Mutating a nanobody against a Sphingopyxis NIL domain-containing protein

The target is a NIL domain-containing protein from an unclassified Sphingopyxis.

Target sequence: MTRQFRIVAYPDPQTLPRIIGVFAQRSLIPATLAARLCDGMVQIEVGFDDLDPATAAIVTAKLHEAVLVASARCDVIENAEDGCGAPATPTAAAA

Starting nanobody, numbered sequentially: QVQLQESGGGLVQAGGSLRLSCVASGRSISTYTMVWFRQAPGKERKFVAAIKRSRTRLAESVKGRFTISRDNAKNTVHLQMNSLKPEDTAVYYCHSRDPETGESYWGKGTQVTVSS

A model of the two together, with the target as the first chain:
């Protein structure tokens, strides 16, 4: 069961380190990680192949406490096979 | 359904101070992250400061010169801007996002102009 955190955060040099630290402090290794600067906000997706619901809820609550996080939620994704053997293709920011 | 309205902008000499206010209506913002952005002409909108409950973060370019605070009784967030520089010239926007739904709220902005 694949879970994906979808995080919208404010653009500051500490944004990504602080958000990734929430997962690292709980010894979680993401299966996928993507971040994009879009319309002045950082959009971050962090995927896990096998994450229990209780841990997902705790991490979501910790993300909501962060001042630089505007919103965060964890979704369950049913089609989880595509990222295993290849890195996510980045959508280059159209600048 | 939050409406945000900024005020307090204007023209000021370099080295001067201004205090911006952002009044929220529709709902209490006491638990929301409230954020100031600024946008100089021809530039992208840039983060300035955020406050959530008692926690604050300032962009490095304004650290030590700007202070963000809030008054929950008035549903208002303030940005105290000291030691202003011409580089601070921009339209300043108040922003918030509902932490549960992700719905985004923006004010219309207030102009700050710092002359040499």
């Amino acid at each position: 069961m694949t879970r994906q955190f979808r995080i919208v955060a404010y653009p500051d040099p500490q944004t990504l380190p602080r958000i990734i630290g929430v997962f690292a402090q709980r010894s979680l290794i993401p299966a996928t990680l993507a971040a994009r600067l879009c319309d002045g906000m950082v959009q971050i997706e962090v995927g896990f192949d096998d994450l229990d619901p209780a841990t997902a809820a705790i991490v979501t609550a910790k993300l909501h406490e962060a001042v630089l996080v505007a919103s965060a939620r964890c979704d369950v994704i049913e089609n989880a096979e595509d990222g295993c053997g290849a890195p996510a293709t980045p959508t280059a920011a159209a600048a | 359904q939050v409406q945000l309205q900024e005020s307090g902008g204007g023209l000021v000499q370099a080295g001067g101070s201004l205090r911006l206010s952002c009044v929220a209506s529709g709902r209490s913002i006491s638990t929301y992250t409230m954020v100031w952005f600024r946008q100089a002409p021809g530039k992208e909108r840039k983060f300035v400061a955020a406050i959530k409950r008692s926690r604050t973060r300032l962009a490095e370019s304004v650290k030590g010169r700007f202070t963000i605070s809030r008054d929950n009784a008035k549903n208002t967030v303030h940005l105290q801007m000291n030691s202003l520089k011409p580089e601070d010239t921009a339209v300043y926007y108040c922003h918030s996002r509902d932490p549960e739904t992700g719905e985004s709220y923006w004010g219309k902005g207030t102009q700050v102009t710092v002359s040499s």

All structures and effects on binding described here are computed predictions, not measurements.

The first round brings R97→M to the binder's CDR3 loop and is predicted to make it a far tighter binder. The starting design cannot be placed on the target with any confidence, whereas M97 settles against the target's strand residues V8, A70 and S71. This largely nonpolar patch probably suits a flexible hydrophobic side chain better than a charged one. The mutant becomes the working design.

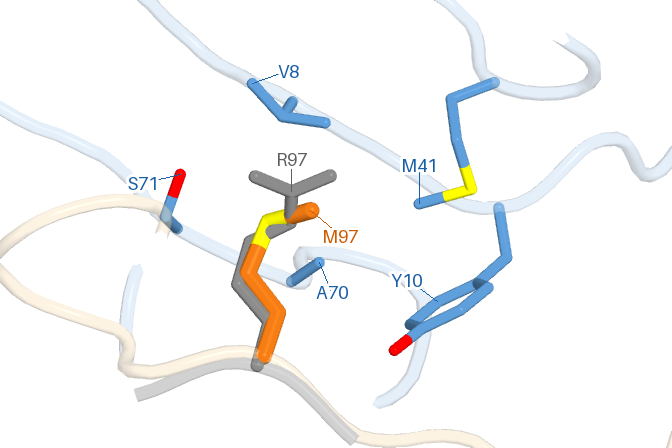
R97→M beside target V8, A70 and S71, with the old side chain in gray, the new one in orange and target residues in blue. The close-ups each come from a single predicted structure, whose polar contacts are dashed; some don't hold up in repeat predictions, and the text doesn't count them.

In comparison to the working design, the binder carrying P99→T shows a loss of predicted affinity. Threonine keeps proline's backbone hydrogen bond to target A72 and adds contact with target H64, while binder K52 meets target E65. However, binder T33 loses its hydrogen bonds to the backbone of target V67 and V69, which may outweigh those gains. Proline stays.

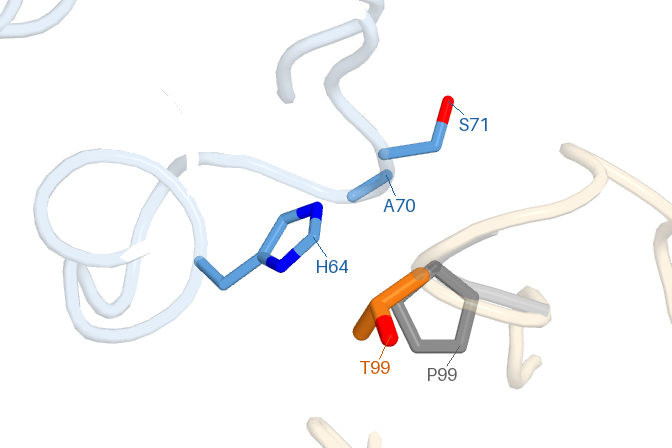
P99→T with target H64, A70 and S71.

Taken on its own, P99→Y appears to disfavor modelled binding strongly. The ring lies against target H64 and S71, but the backbone bond to target A72 is gone. Extra bulk, or the loss of proline's rigidity, may shift CDR3, and the mutation is dropped.

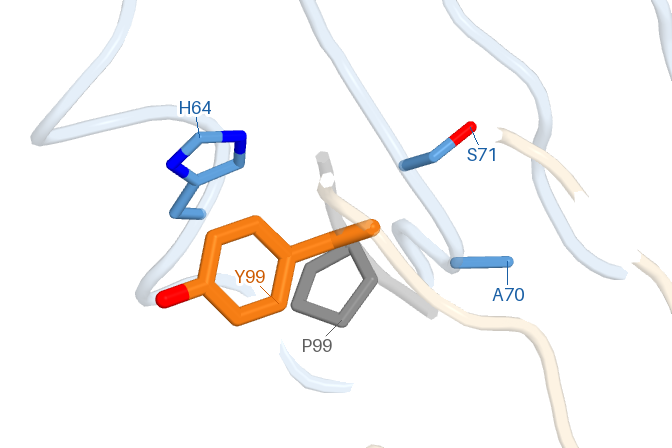
P99→Y with target H64, A70 and S71.

G102→E, further along CDR3, is expected to give a tighter binder than the working design. Glycine only grazes target S71, whereas glutamate rests against it and forms a hydrogen bond. This polar contact seems to outweigh the loss of binder T33's packing with target V67 and of binder P99's backbone bond to target A72. E102 is carried forward.

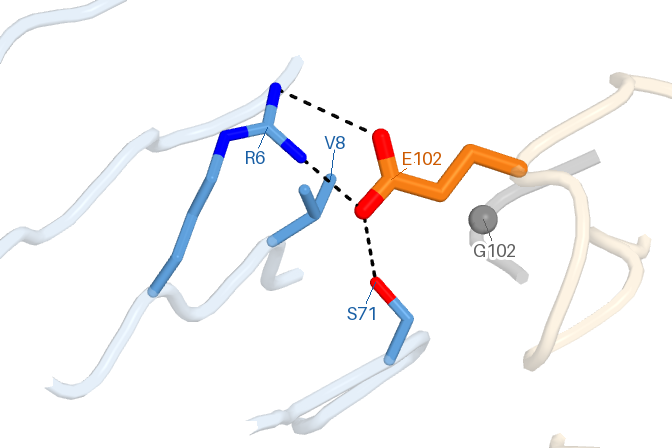
G102→E with target R6, V8 and S71.

Compared with this new working design, the binder carrying E102→Y shows essentially no change in predicted affinity. Tyrosine spreads across target R6, V8, S71 and R73 and hydrogen-bonds to the backbone of both arginines, while the bond to S71 now comes from the binder's backbone. The broader contact brings no evident advantage, so glutamate remains.

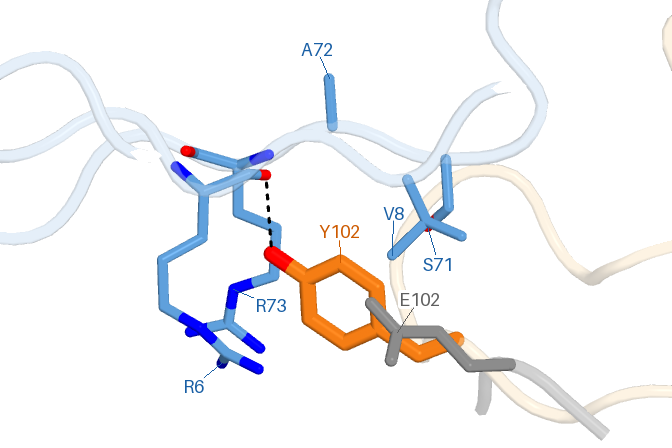
E102→Y with target R6, V8, S71 and R73.

By itself, I51→M in CDR2 appears neutral for computed binding. Either side chain merely brushes target V67. A salt bridge appears between binder R55 and target E65 without changing the outcome, and isoleucine is retained.

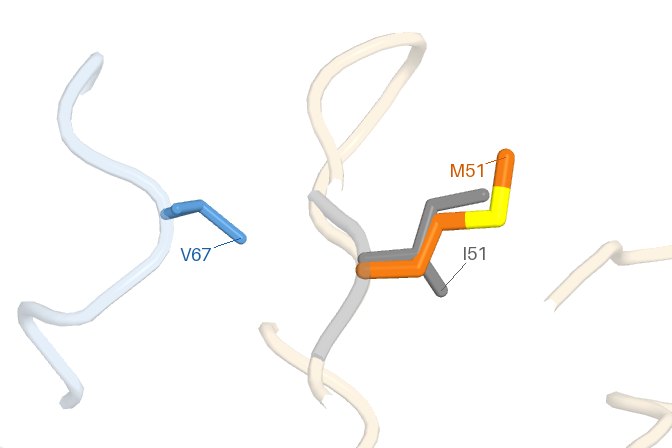
I51→M with target V67.

R57→H, also in CDR2, is predicted to tighten binding relative to the working design. Arginine forms a salt bridge with target D12 but holds its positive charge close to target R18. Histidine, shorter and mostly uncharged, hydrogen-bonds to both and preserves the packing against target D12, Q14 and L68. Trading a repulsion for a hydrogen bond probably more than repays the lost salt bridge. H57 joins the working design.

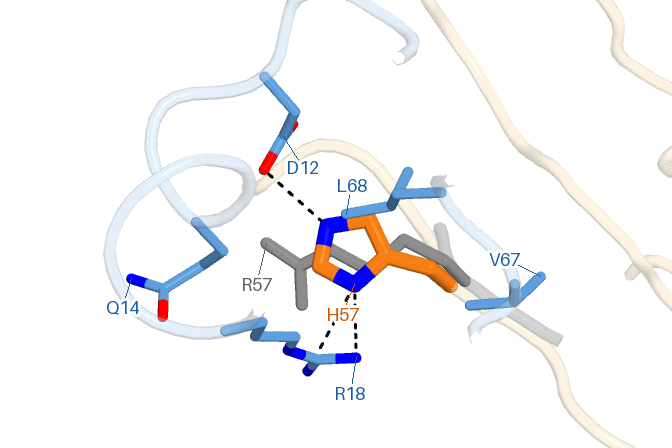
R57→H with target D12, Q14, R18 and L68.

Against the working design, the binder carrying V35→A in CDR1 shows about the same predicted affinity. Alanine still contacts target Y10, as valine does, and binder H95 picks up contact with target M41. Valine's extra methyl groups seem dispensable, but removing them gains nothing, so V35 stays.

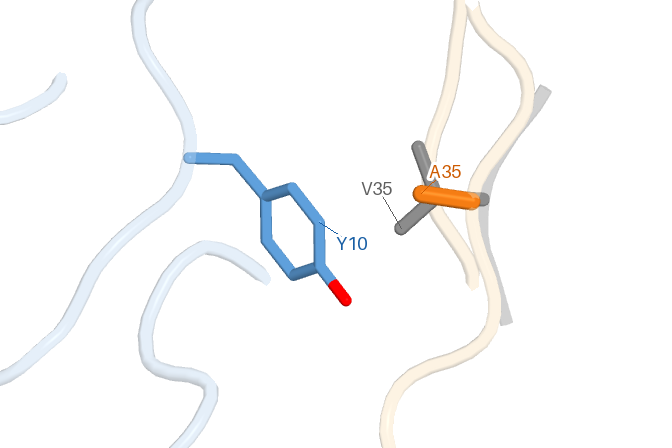
V35→A with target Y10.

Considered alone, T56→V in CDR2 appears binding-neutral in the prediction. Threonine and the similarly shaped valine both have only a glancing contact with target V67, suggesting that the hydroxyl contributes little. The mutation is set aside.

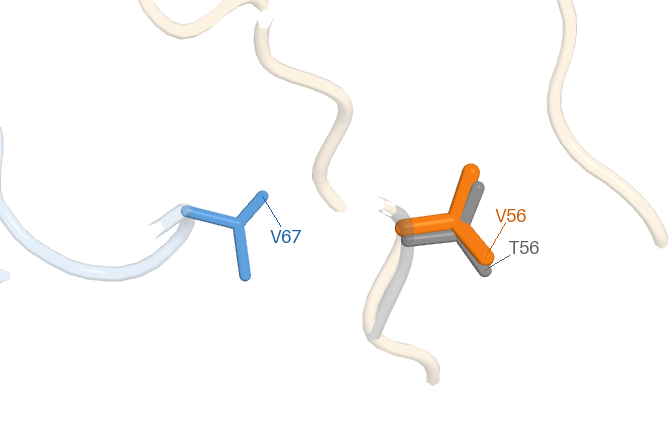
T56→V with target V67.

A50→N is expected to make the binder far looser than the working design. Alanine sits lightly beside target V67 and L68. Asparagine hydrogen-bonds to the backbone of target V67, but binder T33 loses its own bond to that backbone. The larger, polar side chain may be displacing a better partner in a confined space, and alanine is kept.

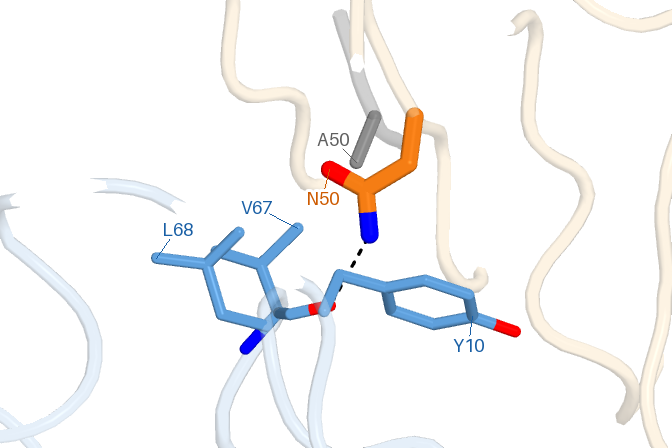
A50→N with target Y10, V67 and L68.

In comparison to the working design, the binder carrying M97→F shows lower computed affinity. Phenylalanine contacts target V8 and A70, as methionine does, but binder T33 loses its bonds to the target backbone and binder H95 loses its bond to target Y10. The rigid ring plausibly pushes these partners out of alignment. Methionine stays.

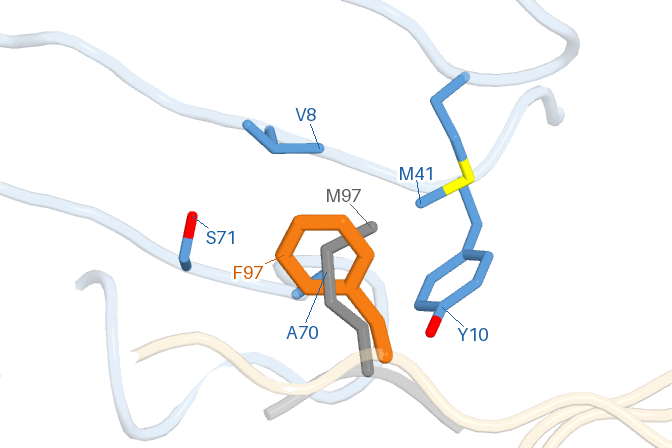
M97→F with target V8, Y10 and A70.

On its own, T56→S appears to leave predicted binding where it is. Serine skims target V67 just as threonine does, so the methyl group seems to matter no more than the hydroxyl. The working design is unchanged.

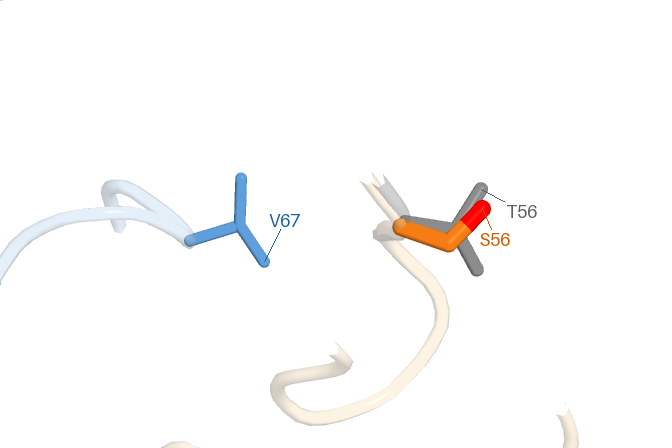
T56→S with target V67.

M97→L is predicted to make the binder neither appreciably tighter nor looser. Leucine keeps the contact with target A70 and gives up the one with target V8, but unlike phenylalanine it spares the hydrogen bonds elsewhere. The patch seems to tolerate another aliphatic side chain, though M97 is retained.

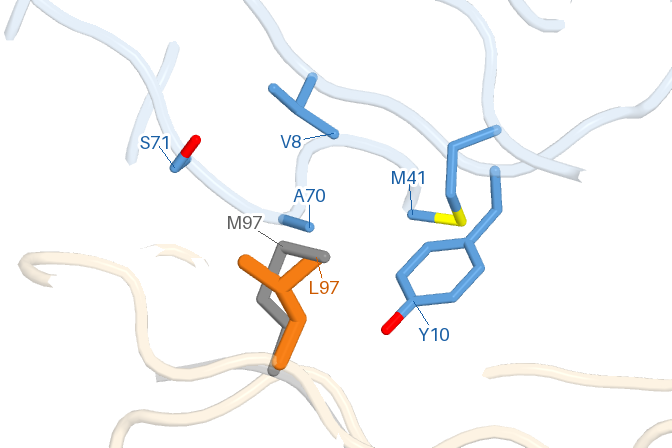
M97→L with target V8, A70 and S71.

Relative to the working design, the binder carrying T56→R shows no real change in modelled affinity. Even this long, charged side chain makes only the same faint contact with target V67, as would fit a position at the margin of the interface. Threonine remains.

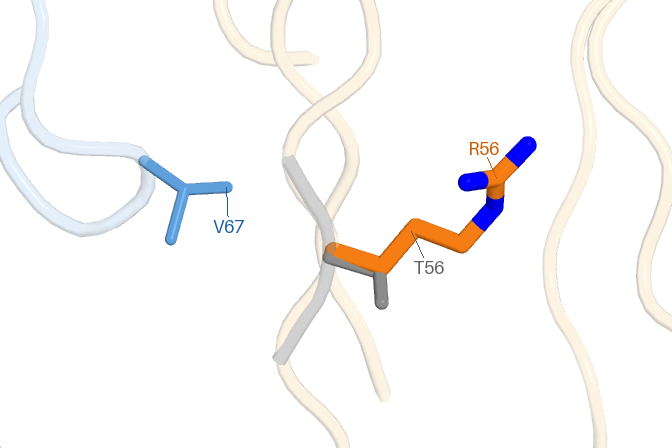
T56→R with target V67.

Taken alone, P99→I appears to disfavor predicted binding. Proline at this stage scarcely meets target A70 and S71, while isoleucine presses against target H64 and S71. The contacts do not explain the loss, but proline may matter for the shape it imposes on CDR3, and it is kept.

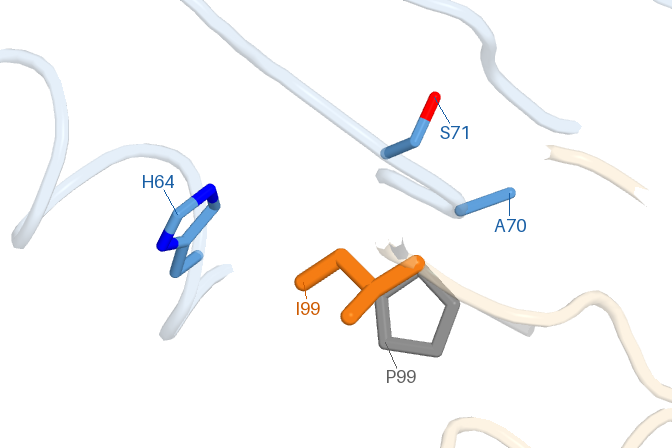
P99→I with target H64, A70 and S71.

R55→A in CDR2 is expected to leave the binder about as tight as the working design. It removes a salt bridge with target E65 and leaves only slight contact with target V67. Ion pairs often yield little once the cost of shedding water is paid, which may be the case here. The mutation is not adopted.

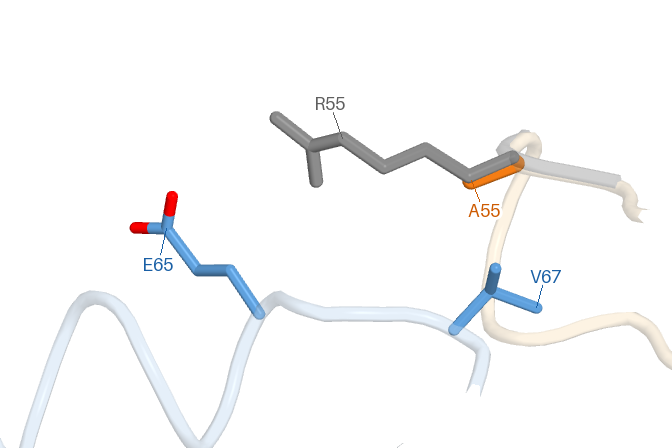
R55→A with target E65 and V67.

Compared with the working design, the binder carrying T33→Y in CDR1 shows a large loss of predicted affinity. Threonine lies against target Y10 and hydrogen-bonds to the backbone of target V67 and V69. Tyrosine exchanges all of this for contact with target A70, probably because its ring carries the hydroxyl too far out to serve the same loop. T33 stays.

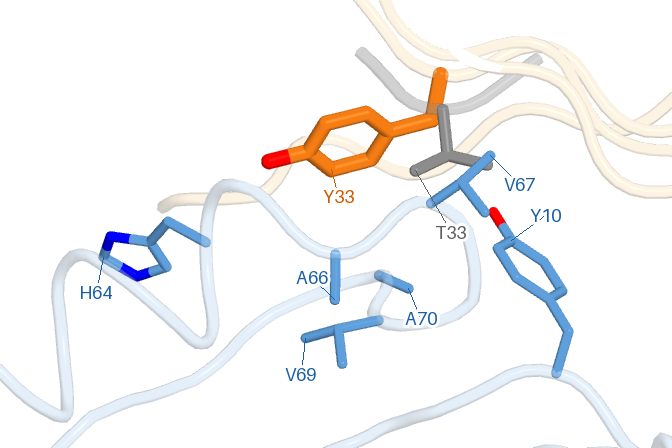
T33→Y with target Y10, V67, V69 and A70.

The best design overall combines R97→M, G102→E and R57→H. It has a confidently modelled interface and is predicted to bind far better than the starting nanobody.

Final sequence: QVQLQESGGGLVQAGGSLRLSCVASGRSISTYTMVWFRQAPGKERKFVAAIKRSRTHLAESVKGRFTISRDNAKNTVHLQMNSLKPEDTAVYYCHSMDPETEESYWGKGTQVTVSS

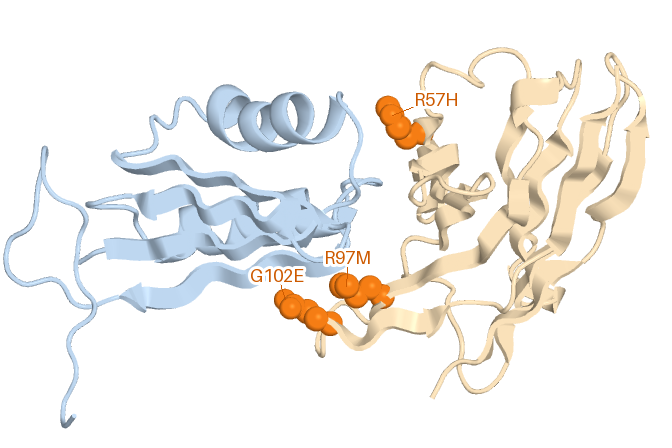
The whole final complex, with the target in pale blue, the binder in pale orange and the side chains that differ from the start as orange spheres.

For this target, the predictions favor an aliphatic side chain, methionine or leucine, at binder position 97, facing target V8 and A70. They favor histidine over arginine at 57, where target D12 and R18 present opposite charges, and a side chain at 102 that reaches target S71, with glutamate and tyrosine serving about equally.

The rest of the modelled interface centers on target loops. Binder T33 and K52 hydrogen-bond to the target backbone between H64 and V69, while binder V35, F37, F47 and H95 gather around target Y10, although F37, F47, K52 and H95 are untested by mutation. The substitutions tried at binder positions 35, 51, 55 and 56 make little difference.

The predictions favor keeping threonine at 33, a small residue at 50 and proline at 99, and avoiding arginine at 97 and aromatic bulk at 33 or 97. New contacts are a poor trade when they cost T33 its hydrogen bonding to the target backbone, since every mutation that does so is predicted to weaken binding.